Biochemist: Which surface of the target, the single-stranded DNA-binding protein from Erysipelothrix, does this minibinder cover?

Target: MNKVIITGTLHGQLVKNEIGEGKSKLLFTIISRNDYPNREGIYENTFINCVAWNETAGFILRNFKSGDSIEAIGSIINETWEKDGVKQYKDRIHIKDVGFVPVKLKSQTE

Starting binder: SKIMSAEEYIAEERDDYISALPFAEQSGDERAKALGEFLKNNPDATVEDFFAFEKAYNAVLNKKYQ

Predicted complex (target, then binder):
Amino acid sequence: MNKVIITGTLHGQLVKNEIGEGKSKLLFTIISRNDYPNREGIYENTFINCVAWNETAGFILRNFKSGDSIEAIGSIINETWEKDGVKQYKDRIHIKDVGFVPVKLKSQTE
Amino acid sequence: SKIMSAEEYIAEERDDYISALPFAEQSGDERAKALGEFLKNNPDATVEDFFAFEKAYNAVLNKKYQ
């Protein structure tokens, strides 16, 4: 099983439409506040790189903008490339479904 | 199968981010604008240069949400 569930703030929406092919690609970041403080008592954030396609991308574009809270479900994927014979990795979440976050969840993450 | 080179990877990232600039400007998405403009203004940027810029921008956002 490869399932990821994230709640956070949506940022950095990037749309690429491949007109004539019926494909839409949406890249974005979800900023999720950690639920534990660091040594200095500060709650750091995790920046989660996401991708959505087609109908899912369209729904996010119509219903969310940068700064909005979002709940998302997806699967982790690796983006890989090679530099000087060494494999490099970056994780991305393939978002399959999203939901709206109730206001009271915001007060709980503080 | 063949793994993408670093140059091919950044070329795809550049295409994605720059082609989305009109949308980012219309929606007022400042992070998307900043990343796309960085890649547009720095055609020789490596993957490492882009990740360093993204990390620096994320550090600014991180303070906003602390």

Structural biologist: Mostly strands and adjoining loops. The binder's first helix lies along target L14, K16 and L27 and reaches E79 and W81. Its second helix meets target G12 and T29, while its third runs from W81 and K83 past F47 to I31. All structures and binding effects here are computed, not measured in a laboratory.

Biochemist: What does E13Q do in the binder's first helix?

Structural biologist: It gives a better predicted binder and becomes the incumbent, the design to beat. Binder E13 forms a salt bridge with target R92 but also sits near the like charge of E79. Neutral glutamine only grazes R92, so relief of the repulsion probably outweighs the lost bridge.

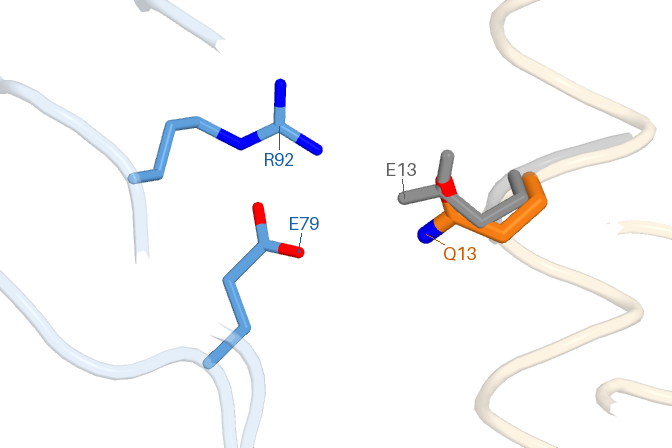
E13Q near target E79 and R92, with the old side chain gray, the new one orange and target residues blue. These views use one predicted model apiece and draw its polar contacts as dashes; the text counts only contacts that most of the models share.

Biochemist: How about N58M, in the third helix?

Structural biologist: That candidate ranks far worse. Binder N58 rests against target F47. Methionine might seem a natural partner for an aromatic ring, yet the binder can no longer be placed reliably, leaving no contacts to explain why.

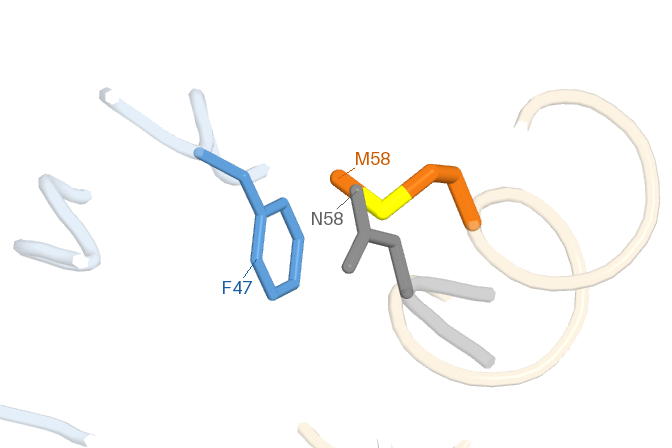
N58M beside target F47.

Biochemist: And leucine there, N58L?

Structural biologist: It too is a far poorer predicted binder, with an uncertain placement. Leucine is close to asparagine in size, which suggests that the polar amide matters beside target F47.

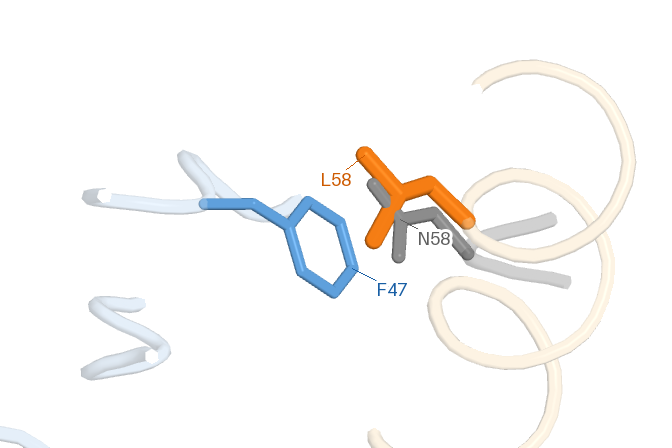
N58L beside target F47.

Biochemist: What comes of V47A with L61K, both in the third helix?

Structural biologist: The pair is predicted to be tolerated, ranking about level, so the incumbent stays. Alanine retains little of valine's contact with target W81. Lysine gives up leucine's contact with target I31 and only brushes F47. A new hydrogen bond from binder E54 to target N49 may help offset these and other losses.

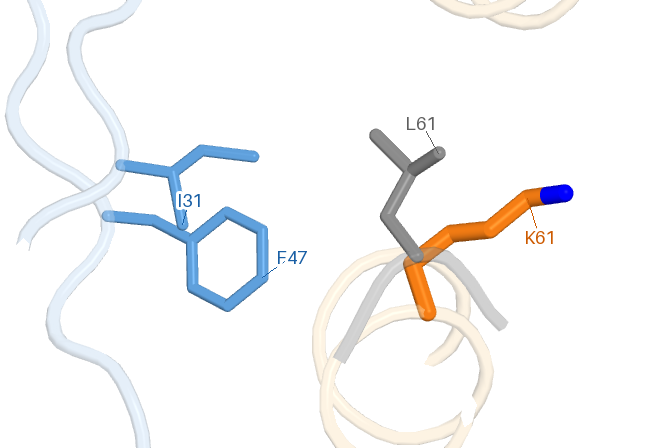
L61K with target I31 and F47.

Biochemist: What about D15L together with E48D?

Structural biologist: This candidate ranks worse. Leucine in the first helix cannot make the salt bridge that binder D15 has with target K16. In the third helix, the shorter D48 still pairs with target K83 but no longer lies snugly against it. Either loss could be responsible.

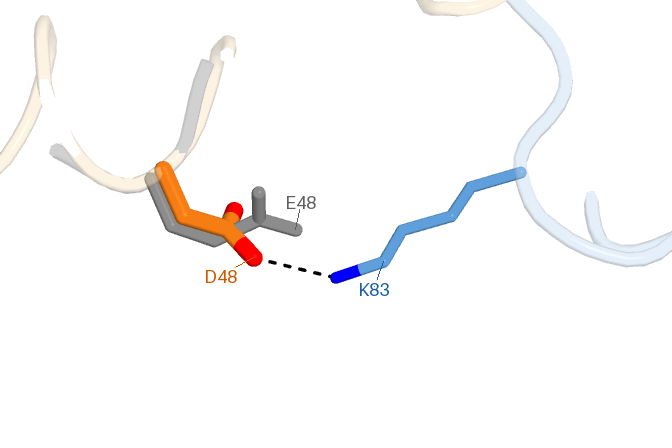
E48D beside target K83.

Biochemist: Does Y65F, near the binder's C-terminus, make a difference?

Structural biologist: It ranks about the same and is not kept. Phenylalanine stays against target H11 and I31, while losing the contact with T9 and the hydrogen bonds to H11 and N45. The tyrosine hydroxyl therefore seems dispensable.

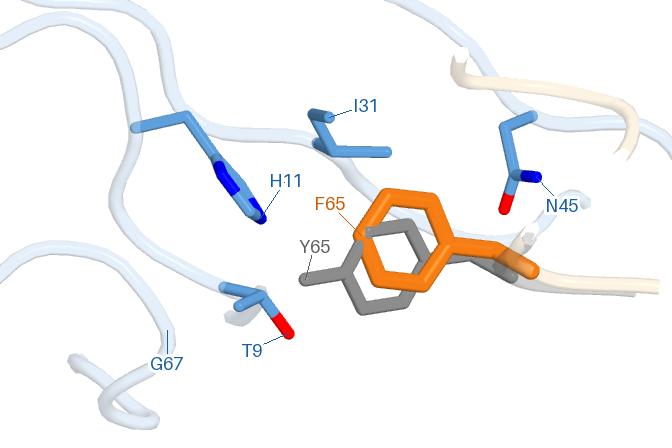
Y65F among target T9, H11, I31, N45 and G67.

Biochemist: How does A6F fare, early in the first helix?

Structural biologist: It is predicted to be damaging. The backbone hydrogen bond from binder position 6 to target E82 survives, and the ring adds contact with W81 and K83. Those contacts don't explain the decline, though the bulk may be awkward so close to a backbone pairing.

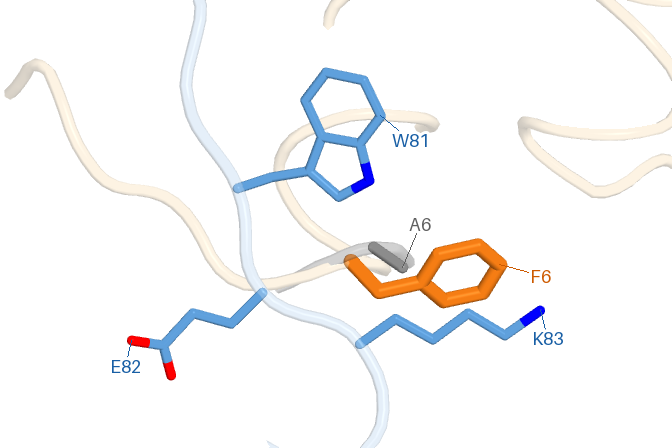
A6F with target W81, E82 and K83.

Biochemist: Suppose A32F in the second helix is combined with N58D?

Structural biologist: The result is a poorer predicted binder. Where alanine touches target G12, phenylalanine also reaches Q13, L27 and F28. D58 stays against target F47, now carrying a charge. Meanwhile binder R31 loses target G12, and binder L61 loses target I31. Crowding or the new charge could be at fault.

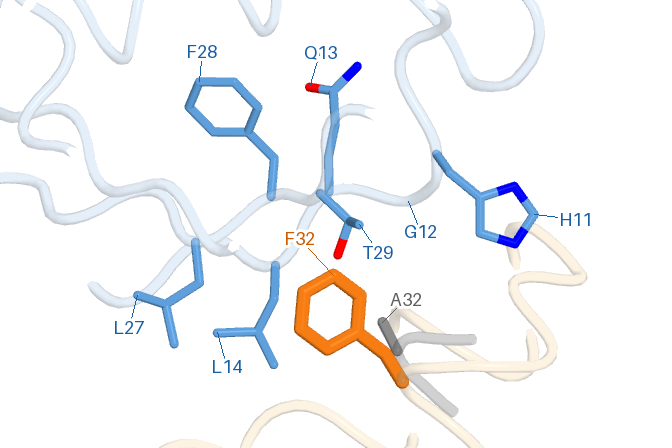
A32F among target H11, G12, Q13, L14, L27, F28 and T29.

Biochemist: And A6Y with A32L?

Structural biologist: That ranks worse. Tyrosine keeps the backbone bond to target E82 and adds W81 and K83, while leucine reaches target L14 as well as G12. However, binder D16 loses its bridge to target K25, and binder F23 leaves V15. Larger side chains may shift the binder, though neither substitution is isolated here.

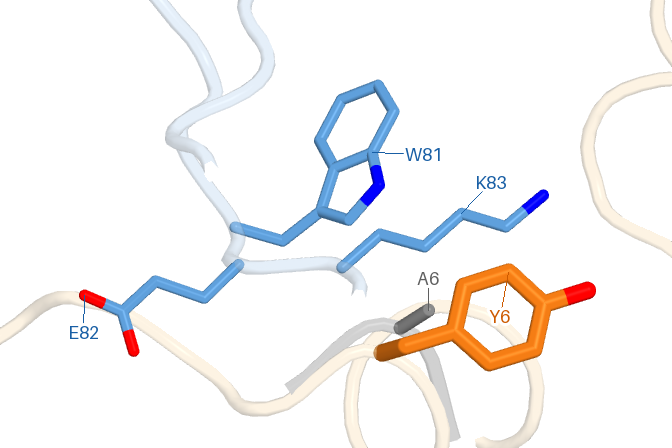
A6Y with target W81, E82 and K83.

Biochemist: What happens with F23M and N62K?

Structural biologist: Together they are predicted to be severely damaging. Binder F23, in the first helix, lies against target Q13, V15 and L61, whereas methionine finds no consistent partner. In the third helix, lysine keeps target F47 and gains a salt bridge with E44, but forfeits asparagine's hydrogen bonds to N45. The new bridge apparently cannot cover the combined losses.

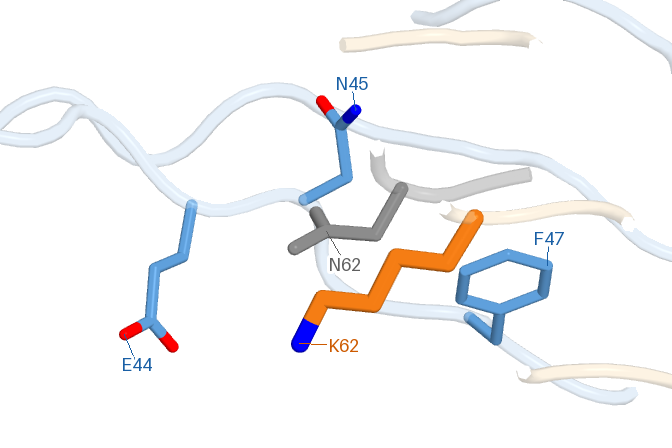
N62K with target E44, N45 and F47.

Biochemist: How do D16E and F23R do, both in the first helix?

Structural biologist: They make a poorer predicted binder. Binder D16 forms salt bridges with target K16 and K25; the longer glutamate still touches K16 and L27 but bridges only to K25. Arginine loses target V15 and scarcely reaches Q13 and L61, a largely nonpolar patch that probably suits phenylalanine better. Either substitution may contribute.

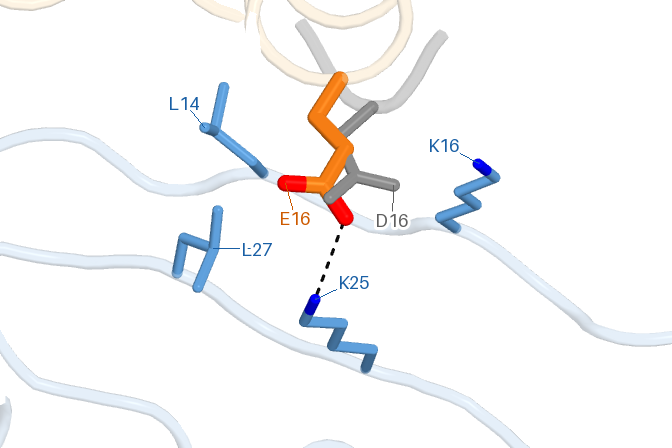
D16E with target L14, K16, K25 and L27.

Biochemist: Back at binder position 58, what about N58Q?

Structural biologist: It ranks worse. Glutamine keeps the amide and the contact with target F47, but binder L61 loses target I31, and binder N62 loses backbone-mediated hydrogen bonds with N45. The extra methylene may nudge this end of the helix out of position.

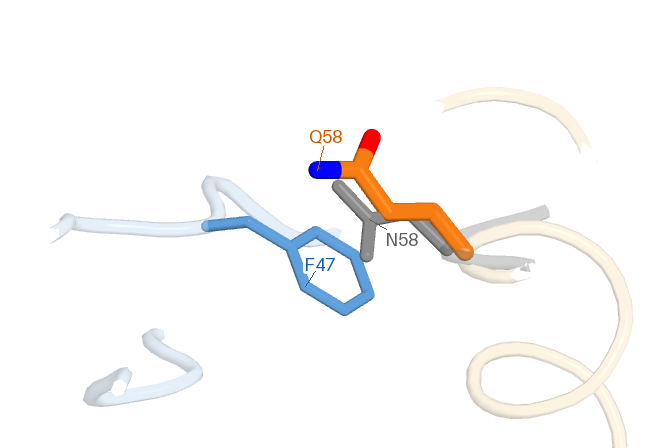
N58Q beside target F47.

Biochemist: And D16E paired with N58D?

Structural biologist: That candidate is a far poorer predicted binder. E16 holds the bridge to target K25 but loses K16 and L27. D58 remains against target F47, while binder L61 again leaves I31 and binder N62 loses its backbone bond to N45. Both ends of the interface seem disturbed, and the blame cannot be divided.

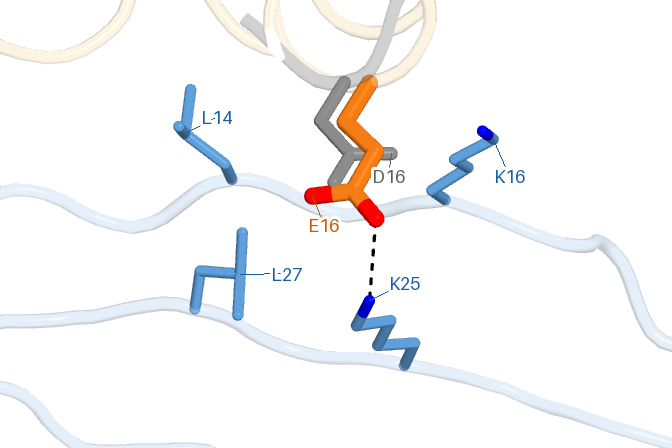
D16E with target L14, K16, K25 and L27.

Biochemist: What does V47Y do alongside E48D?

Structural biologist: The combination ranks far worse, and no dependable binding arrangement emerges. In the incumbent, binder V47 touches target W81 and binder E48 pairs with K83. Tyrosine may be too large there, but the shortened acid could also contribute.

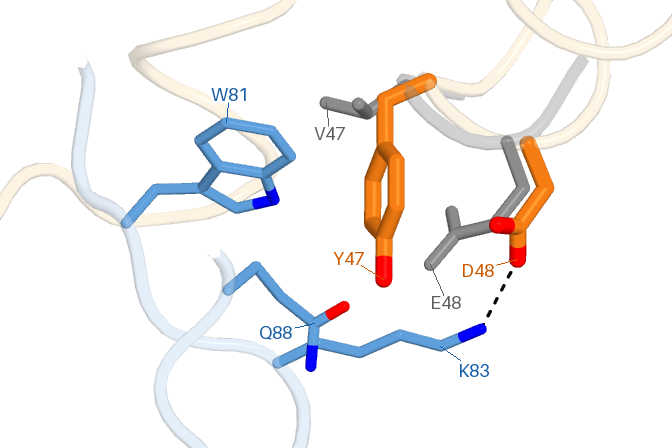
V47Y and E48D with target W81, K83 and Q88.

Biochemist: How does Y65M compare?

Structural biologist: It is predicted to be advantageous and joins E13Q in the incumbent. Methionine keeps target I31 while dropping tyrosine's contacts with T9, H11 and N45. Elsewhere, binder Y17 gains target L27, and binder A32 gains L14. Since phenylalanine makes no real difference, a flexible nonpolar chain may let the binder settle better than a ring does.

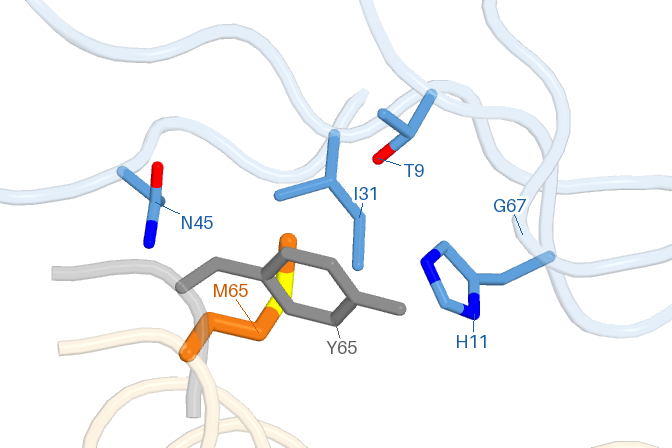
Y65M among target T9, H11, I31, N45 and G67.

Biochemist: What about E54A with N62D, in the third helix?

Structural biologist: They yield a far poorer predicted binder whose position is unresolved. Alanine cannot make the salt bridge from binder E54 to target K90. Aspartate lacks the amide donor of binder N62, which hydrogen-bonds to target N45, and would bring negative charge near E44. These are plausible costs, but inferred from the incumbent.

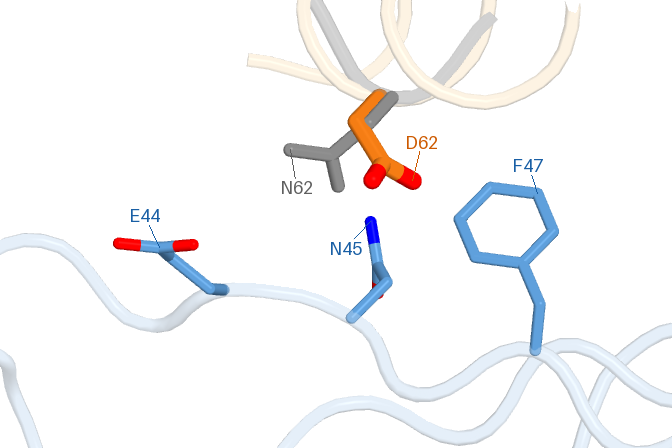
N62D with target E44, N45 and F47, the candidate overlaid on the earlier design's pose.

Biochemist: And N58I?

Structural biologist: It ranks far worse, again without a trustworthy placement. Isoleucine, like leucine and methionine, replaces the amide beside target F47 with a nonpolar group. Given the glutamine result, the site seems to need both asparagine's polarity and its short reach.

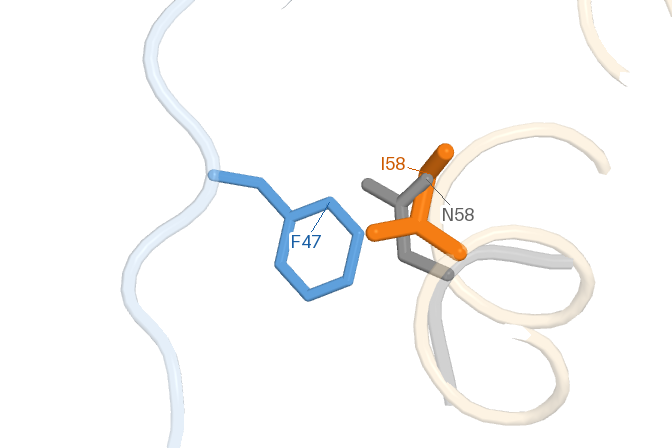
N58I beside target F47, the candidate overlaid on the earlier design's pose.

Biochemist: What is the effect of D16Q with L61I?

Structural biologist: This is a far better predicted binder, and both substitutions enter the incumbent. Glutamine trades the salt bridges to target K16 and K25 for hydrogen bonds to the backbone of L14 and K25, while lying against K25 and L27. Isoleucine keeps target F47 but releases I31. Binder D15 also settles against target K16, and binder R31 against H11. Backbone bonds may anchor the helix better than flexible lysines do, but neither substitution can be credited alone.

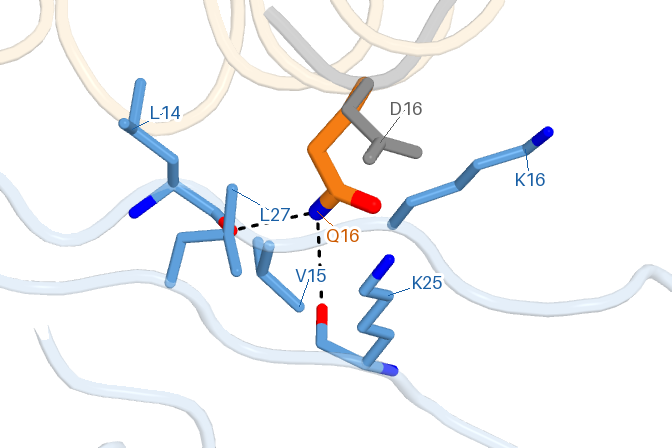
D16Q with target L14, V15, K16, K25 and L27.

Biochemist: Which design ranks best overall?

Structural biologist: The one carrying E13Q, D16Q, L61I and Y65M. It ranks far better than the start, and its interface is predicted with confidence.

Final binder: SKIMSAEEYIAEQRDQYISALPFAEQSGDERAKALGEFLKNNPDATVEDFFAFEKAYNAVINKKMQ

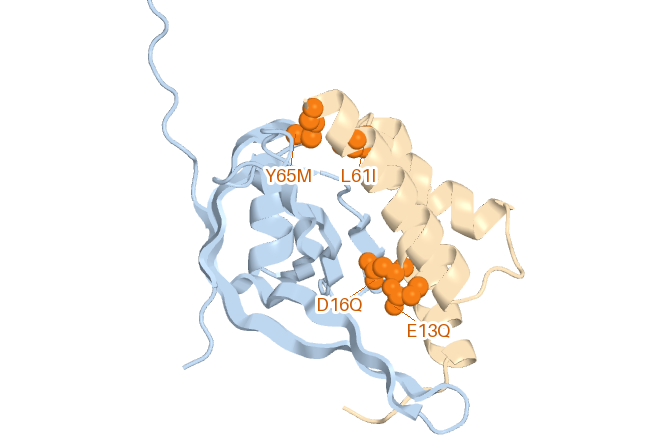
The whole final complex, with the target pale blue, the binder pale orange and side chains that differ from the start as orange spheres.

Biochemist: So what does this target want from a binder?

Structural biologist: The predictions favor short, neutral asparagine at binder position 58 beside target F47, and neutral glutamine at 13 near target E79. They favor methionine at 65 against target I31 and, as a pair, glutamine at 16 for the target backbone with isoleucine at 61 against F47.

On evidence from combined substitutions, they also favor keeping binder F23 against target V15 and L61, binder N62 bonded to N45, and binder D15, E48 and E54 paired with target K16, K83 and K90. Binder I3, Y9 and F51 around target W81, and D29 and R31 near G12, also form the interface but are untested.

The predictions disfavor nonpolar or longer side chains at binder position 58 and a ring at 6. Less certainly, they disfavor bulk at 32 or 47, glutamate at 16 and charge at 58 or 62. On this surface, touching more of the target does not by itself make a better predicted binder.